# Substitutions in a minibinder against a DUF2188 protein

The starting design is a 76-residue minibinder that lays its strands against a DUF2188 domain-containing protein from Actinomycetes. Every structure and outcome here comes from a computer prediction, not a bench measurement.

Target sequence: MPGFLVEYNRRNGDWRVTEFPGEDGHQDALKRRLELEAERVDPDWEIASLNSDSLDTVQKTHARYFEGRELIGA

Starting binder: MEIIADFKPSPNIMVTVAETDKGTLAVQVFIKEPIKKGRLTLPIPDKNGNPREYSFSVDYDEDYKDPNINVLIRRR

Folding the sequences together gives this model.
Amino acid sequence: MPGFLVEYNRRNGDWRVTEFPGEDGHQDALKRRLELEAERVDPDWEIASLNSDSLDTVQKTHARYFEGRELIGA
Amino acid sequence: MEIIADFKPSPNIMVTVAETDKGTLAVQVFIKEPIKKGRLTLPIPDKNGNPREYSFSVDYDEDYKDPNINVLIRRR
Repeated sequence: MPGFLVEYNRRNGDWRVTEFPGEDGHQDALKRRLELEAERVDPDWEIASLNSDSLDTVQKTHARYFEGRELIGA
Repeated sequence: MEIIADFKPSPNIMVTVAETDKGTLAVQVFIKEPIKKGRLTLPIPDKNGNPREYSFSVDYDEDYKDPNINVLIRRR
């Protein structure tokens, strides 16, 4: 099942999403979340790993993450 | 980080478990259809491979409406 990594700033609403496609994508998203949480120093950044078949579904179930400005790039 | 389990305890639920570098278990639970509040019990062996179960509350209330639930547990 694909996975999605969402980085969301609670203070200003900035967000970034990274898709991990394929049948094991959800595992990759979880691993990446744990890496980022271990390195995180700014508590305003929320990090979530989500299993979903599509980004559209994630945007419907987690709309608050996507109301602000998308940060483009890795 | 290492994925140590990835399984479906029921047709409606998928569980993925990773062990962090500090030995904590990060458990991601995907719930396909809403369930009422309850407890989920997961059979996750301890570090020595001995059978063990972890139980935690699953709160799928209206405020979350989220099929993805994340729980951190200390592996014993």

Binder M1, I3, D6, M14, T16, A18, T20 and A26 lie along a target helix, between H26 and E35. Alongside, binder Q28, F30 and N68 meet the target strand S49–N51, while binder N70 reaches target R33 and binder D66 reaches target H62.

## The helix-facing surface and strand 6

The first mutant is M14→L/N70→Q. Binder M14 rests against target H26, and N70 hydrogen-bonds to target R33. Predicted affinity rises, and this becomes the running best. L14 touches target M1 as well as H26, while Q70 keeps the R33 bond and adds one to the backbone of target S49. Glutamine's extra reach may help, but neither substitution is tested alone.

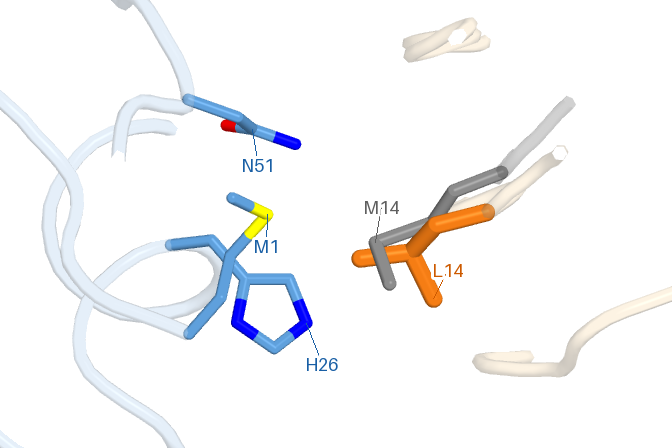
Binder M14→L near target M1, H26 and N51, with the old side chain gray, the new one orange and target residues blue. These views use one predicted model apiece and draw its polar contacts as dashes; the text goes by what most predictions agree on, which may be fewer bonds.

R75→I changes a strand 6 residue that has no lasting contact with the target. The mutant is a better predicted binder and is carried forward. I75 makes no steady contact either. Elsewhere, binder Q28 settles against target L30 and S49, and Q70 against target L50, while some other contacts fade. Any benefit appears indirect.

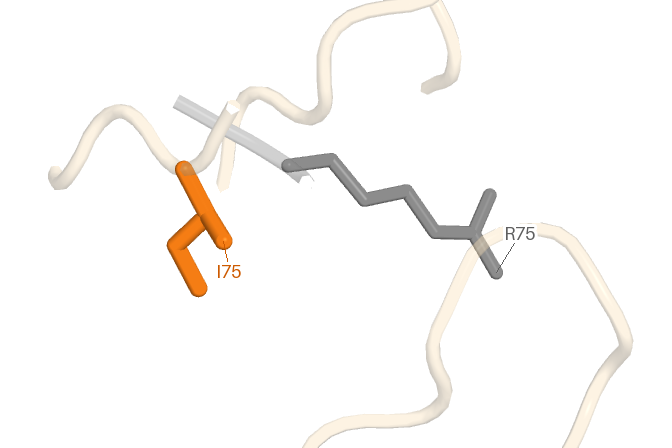
Binder R75→I, with the old binder laid onto the new pose and no target residue near enough to draw.

In I3→S/T16→H, the outgoing isoleucine lies against target Q27 and K31, and the threonine against target L30. The pair is expected to hurt badly. The model cannot place this binder with confidence. Lost nonpolar contact at position 3 or crowding by the histidine ring could be responsible.

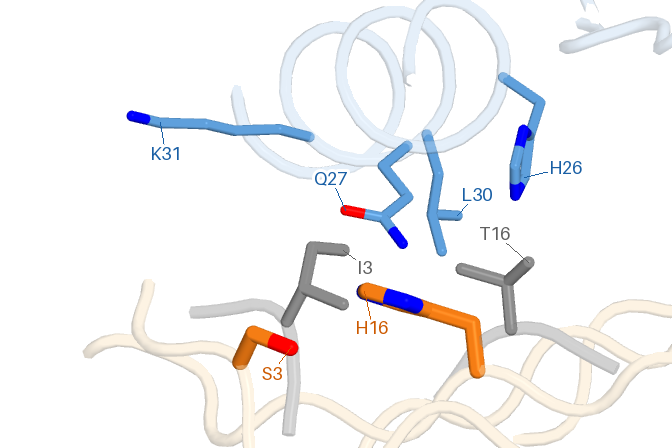
Binder I3→S and T16→H with target H26, Q27, L30 and K31.

T20→E replaces a strand 2 threonine that only grazes target L34. Predicted affinity falls. E20 makes fuller contact with L34, but binder Q28 loses its packing against target S49. These small changes give no clear explanation.

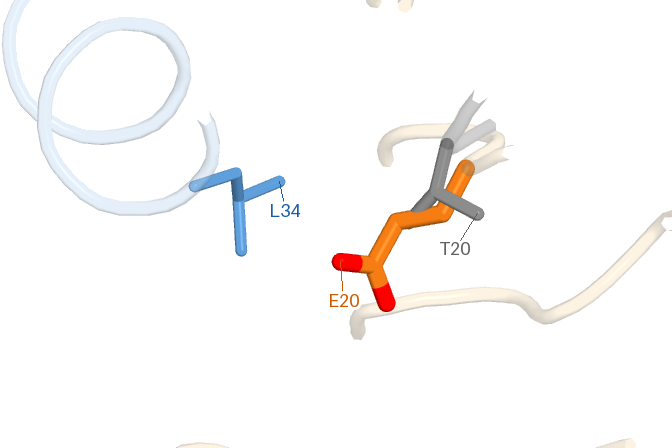
Binder T20→E beside target L34.

Also on strand 2, L14→Y/T16→I changes the residues touching target H26 and L30, respectively. This mutant is expected to be a much weaker binder. No reliable arrangement of the complex emerges. Both side chains grow, so the surface against the helix may be overfilled.

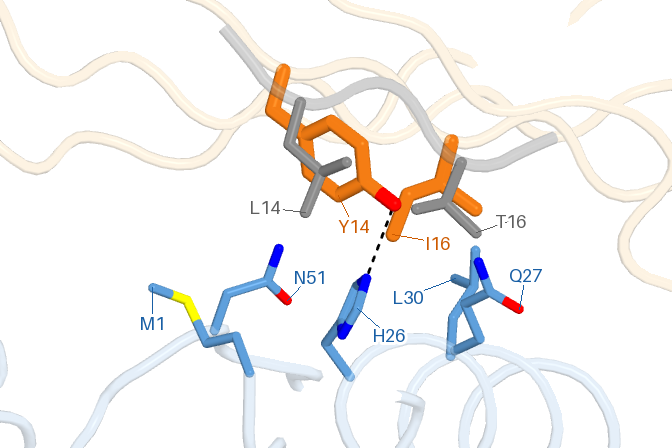
Binder L14→Y and T16→I among target M1, H26, Q27, L30 and N51.

L14→H/A26→Y/Y64→G alters binder residues that contact target H26, L34 and H62, in that order. The result is a poorer predicted binder. The new histidine and tyrosine keep the same partners, but G64 loses H62, and binder Q28 loses its packing and backbone bond with target S49. The larger ring at binder position 26 may nudge the sheet, though its effect cannot be separated from the others.

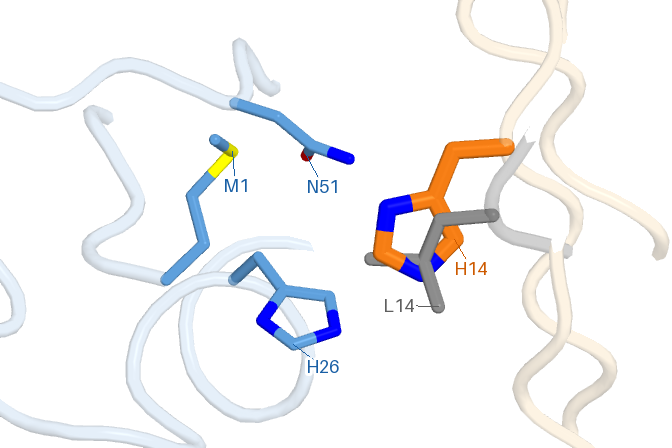
Binder L14→H with target M1, H26 and N51.

## Binder loops and the target strand

E33→G removes a binder loop side chain with no steady target partner. Predicted affinity is essentially unchanged, and the substitution is not kept. Glycine finds no partner either, as fits a position outside the interface.

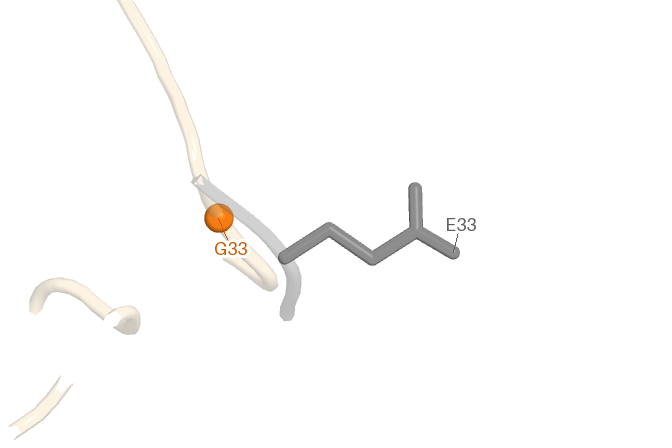
Binder E33→G, with no target residue close enough to show.

T20→E/K36→P combines a change at the threonine brushing target L34 with one at a loop lysine that lacks stable target contact. The mutant is expected to bind about as well as the running best, which stays in place. E20 again leans on L34, and binder R74 is no longer close to the like-charged target R33. Since T20→E alone is unfavorable, proline may compensate indirectly.

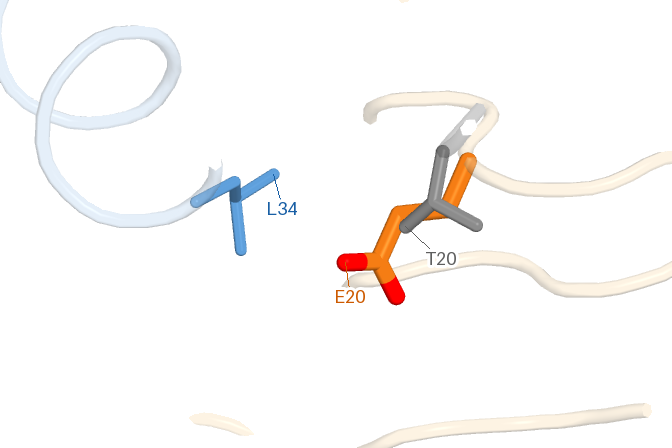
Binder T20→E next to target L34.

Next comes D66→S/Q70→R. In the running best, D66 touches target T61, and Q70 lies against target L50 and N51, hydrogen-bonding to the N51 backbone. These substitutions are expected to hurt. S66 still touches T61, but R70 keeps only L50 and brings a positive charge near target R33. Binder Q28 also loosens from target S49. Repulsion and lost backbone bonds are plausible causes.

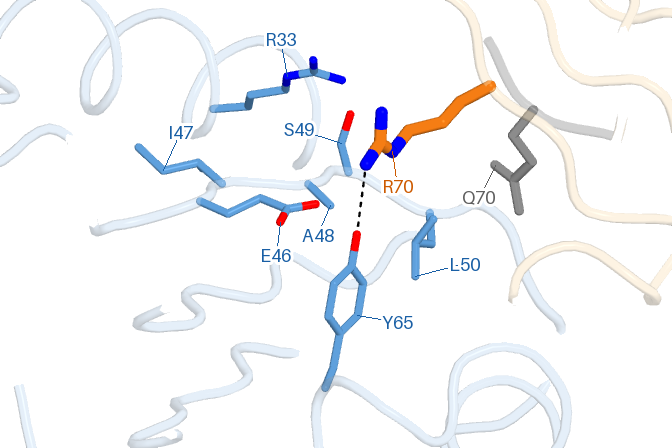
Binder Q70→R with target R33, Y65 and the stretch from E46 to L50.

Q28→M/F30→I/D66→N involves strand 3 and the same loop. Binder Q28 hydrogen-bonds to target S49 and N51, F30 covers target M1 and N51, and D66 meets target T61. Predicted affinity falls sharply. M28 contacts target L30 and R33 without those hydrogen bonds, I30 loses target M1, and N66 scarcely reaches T61. The missing amide and aromatic ring are the likeliest causes.

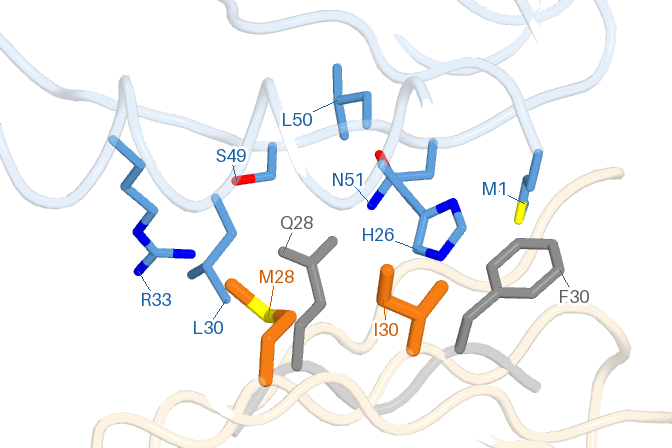
Binder Q28→M and F30→I facing target residues including M1, L30, R33, S49 and N51.

## The binder's N-terminus and sheet

In M1→G/T20→E/K65→E, the original binder methionine lies on target L34 and E35, while T20 and K65 lightly brush target L34 and T61, respectively. This mutant is expected to be a stronger binder and becomes the running best. G1 just reaches target K31, E65 has no steady partner, and E20 contacts L34 despite the nearby negative charge of target E37. The contacts do not explain the gain. Given the earlier results for T20→E, it probably comes from the other substitutions or from the combination.

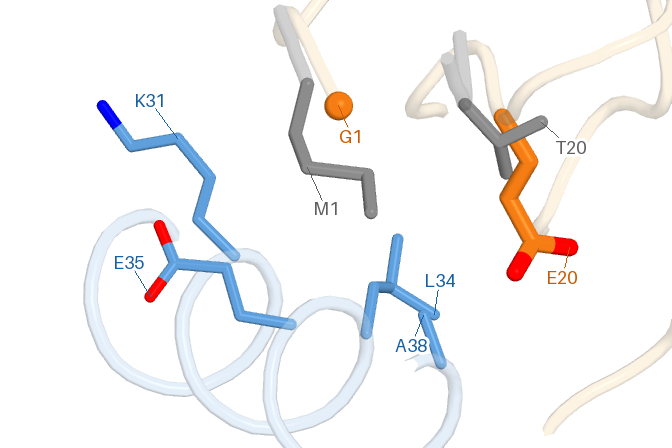
Binder M1→G and T20→E along target K31, L34, E35 and A38.

D6→Y replaces a strand 1 aspartate that touches and hydrogen-bonds to both target H26 and Q27. The mutant is a far poorer predicted binder. Tyrosine retains only packing against Q27, suggesting that this end of the helix suits a short hydrogen-bond acceptor much better than a bulky ring.

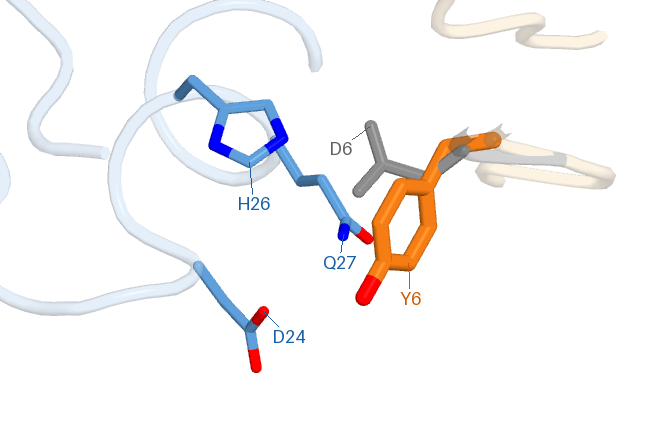
Binder D6→Y near target D24, H26 and Q27.

Q28→V/F30→L returns to the glutamine bonded to target S49 and the phenylalanine spanning target M1 and N51. A large drop in affinity is predicted. V28 touches only target L30, and the new leucine only target M1. Both positions lose the target strand, a likely cause, although their separate shares remain unknown.

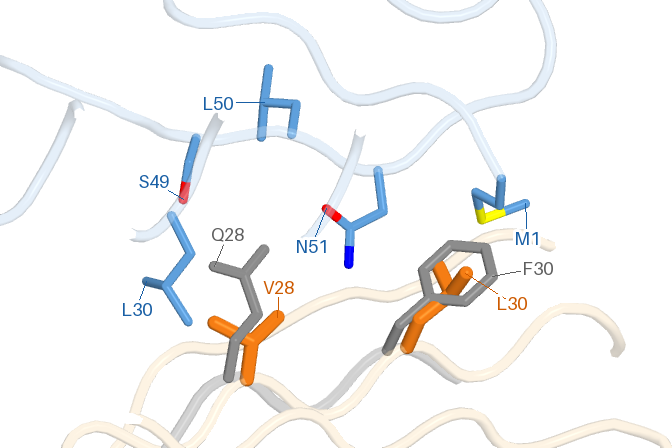
Binder Q28→V and F30→L with target M1, L30, S49, L50 and N51.

I3→R/E20→D/Q28→K spans the sheet, where I3 meets target Q27 and K31, E20 meets target L34, and Q28 meets target L30 and S49. Together the substitutions are expected to hurt severely. The binder's placement is too uncertain to read contacts. Positive charges introduced near target K31 and R33 may add to the cost of losing the original side chains.

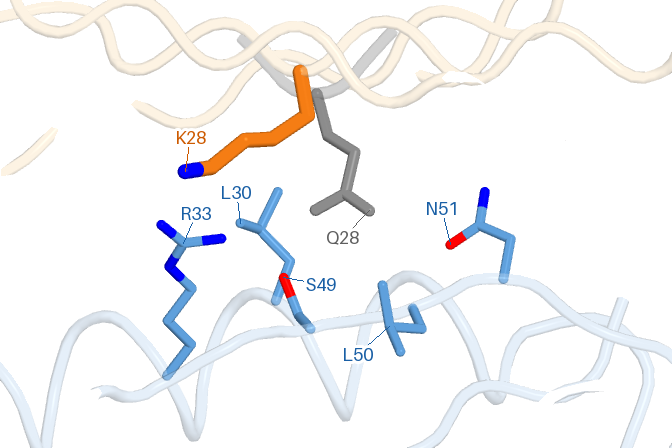
Binder Q28→K, with the mutant laid onto the earlier design's pose, beside target L30, R33, S49, L50 and N51.

## Around the helix's charged side chains

E20→I/R74→L exchanges two charged binder residues for nonpolar ones. E20 sits on target L34 near E37, and R74 forms a salt bridge with that same E37. Weaker binding is expected. I20 keeps the L34 contact, whereas L74 has no steady partner. Losing the salt bridge probably outweighs any relief of repulsion, as well as new contacts from binder Y64 to target H62 and R64.

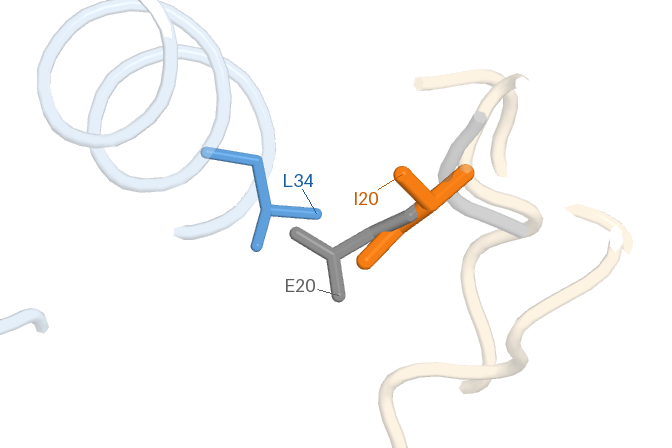
Binder E20→I against target L34.

I3→E changes only the strand 1 isoleucine lying against target Q27 and K31. Predicted affinity falls steeply. The glutamate forms no lasting contact, even with the oppositely charged K31, and the binder shifts on the target. Position 3 seems to work by covering the nonpolar stems of these polar side chains.

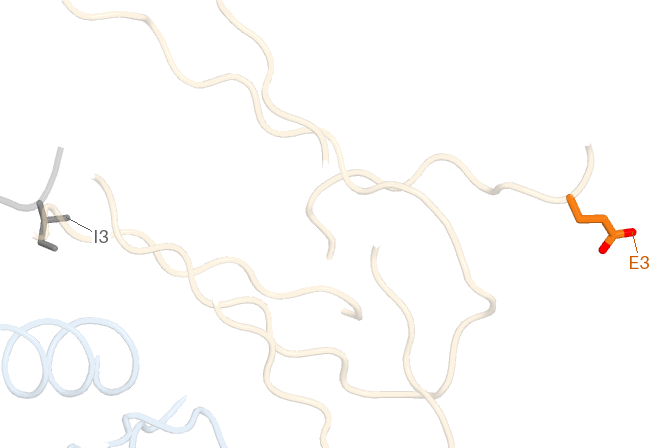
Binder I3→E, with the old binder overlaid on the new pose and no target residue within drawing range.

L72→S replaces a strand 6 leucine that rests against target R33. The mutant is expected to be a much weaker binder. Serine loses the contact, the binder moves, and its Q70 no longer packs against target N51. Leucine likely steadies the complex by lying along the arginine's hydrocarbon portion.

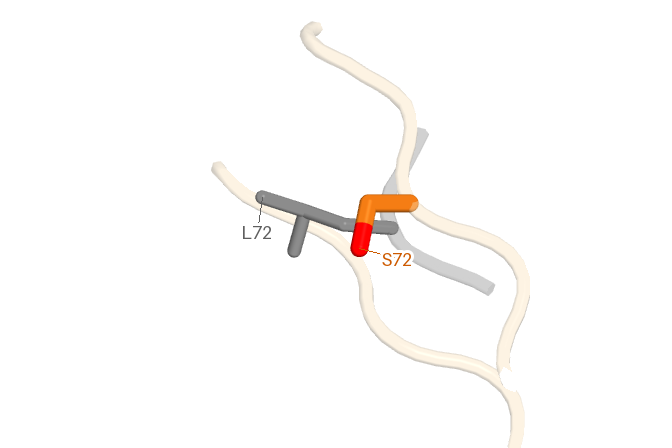
Binder L72→S, with the old binder superimposed on the new pose and no target residue near enough to appear.

## The whole interface

The overall best carries M1→G/M14→L/T20→E/K65→E/N70→Q/R75→I. It is a far better predicted binder than the start, and its interface is modelled with confidence.

Final binder: GEIIADFKPSPNILVTVAEEDKGTLAVQVFIKEPIKKGRLTLPIPDKNGNPREYSFSVDYDEDYEDPNIQVLIRIR

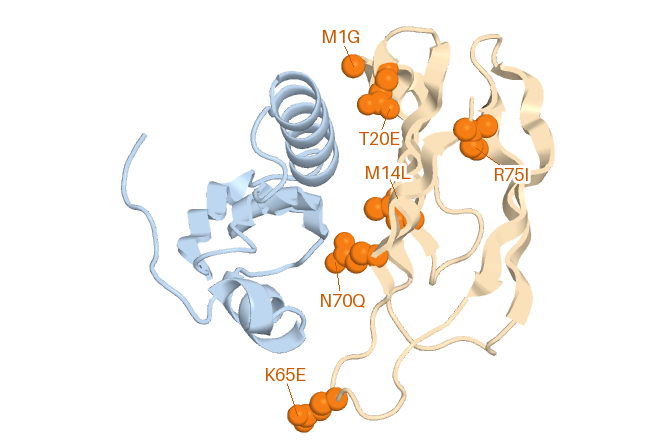
The final complex, with the target pale blue, the binder pale orange and side chains that differ from the start as orange spheres.

Along the target helix, the predictions favor nonpolar binder side chains at I3, against target Q27 and K31, and at L72, against target R33, plus a short hydrogen-bond acceptor at D6 for target H26 and Q27. Single substitutions support each of these.

Evidence from combined substitutions is less direct. At the target strand it favors amides at binder Q28 and Q70, which reach the target backbone, and an aromatic ring at F30. Against the helix it favors modest side chains at binder L14, T16 and A26, and a positive R74 opposite target E37. Binder E20 is tolerated in some combinations but has no demonstrated benefit alone.

The predictions argue against polar replacements for binder I3 or L72, bulky rings at positions 6, 14, 16 and 26, giving up the hydrogen bonds to the target strand, and adding positive charge beside target R33.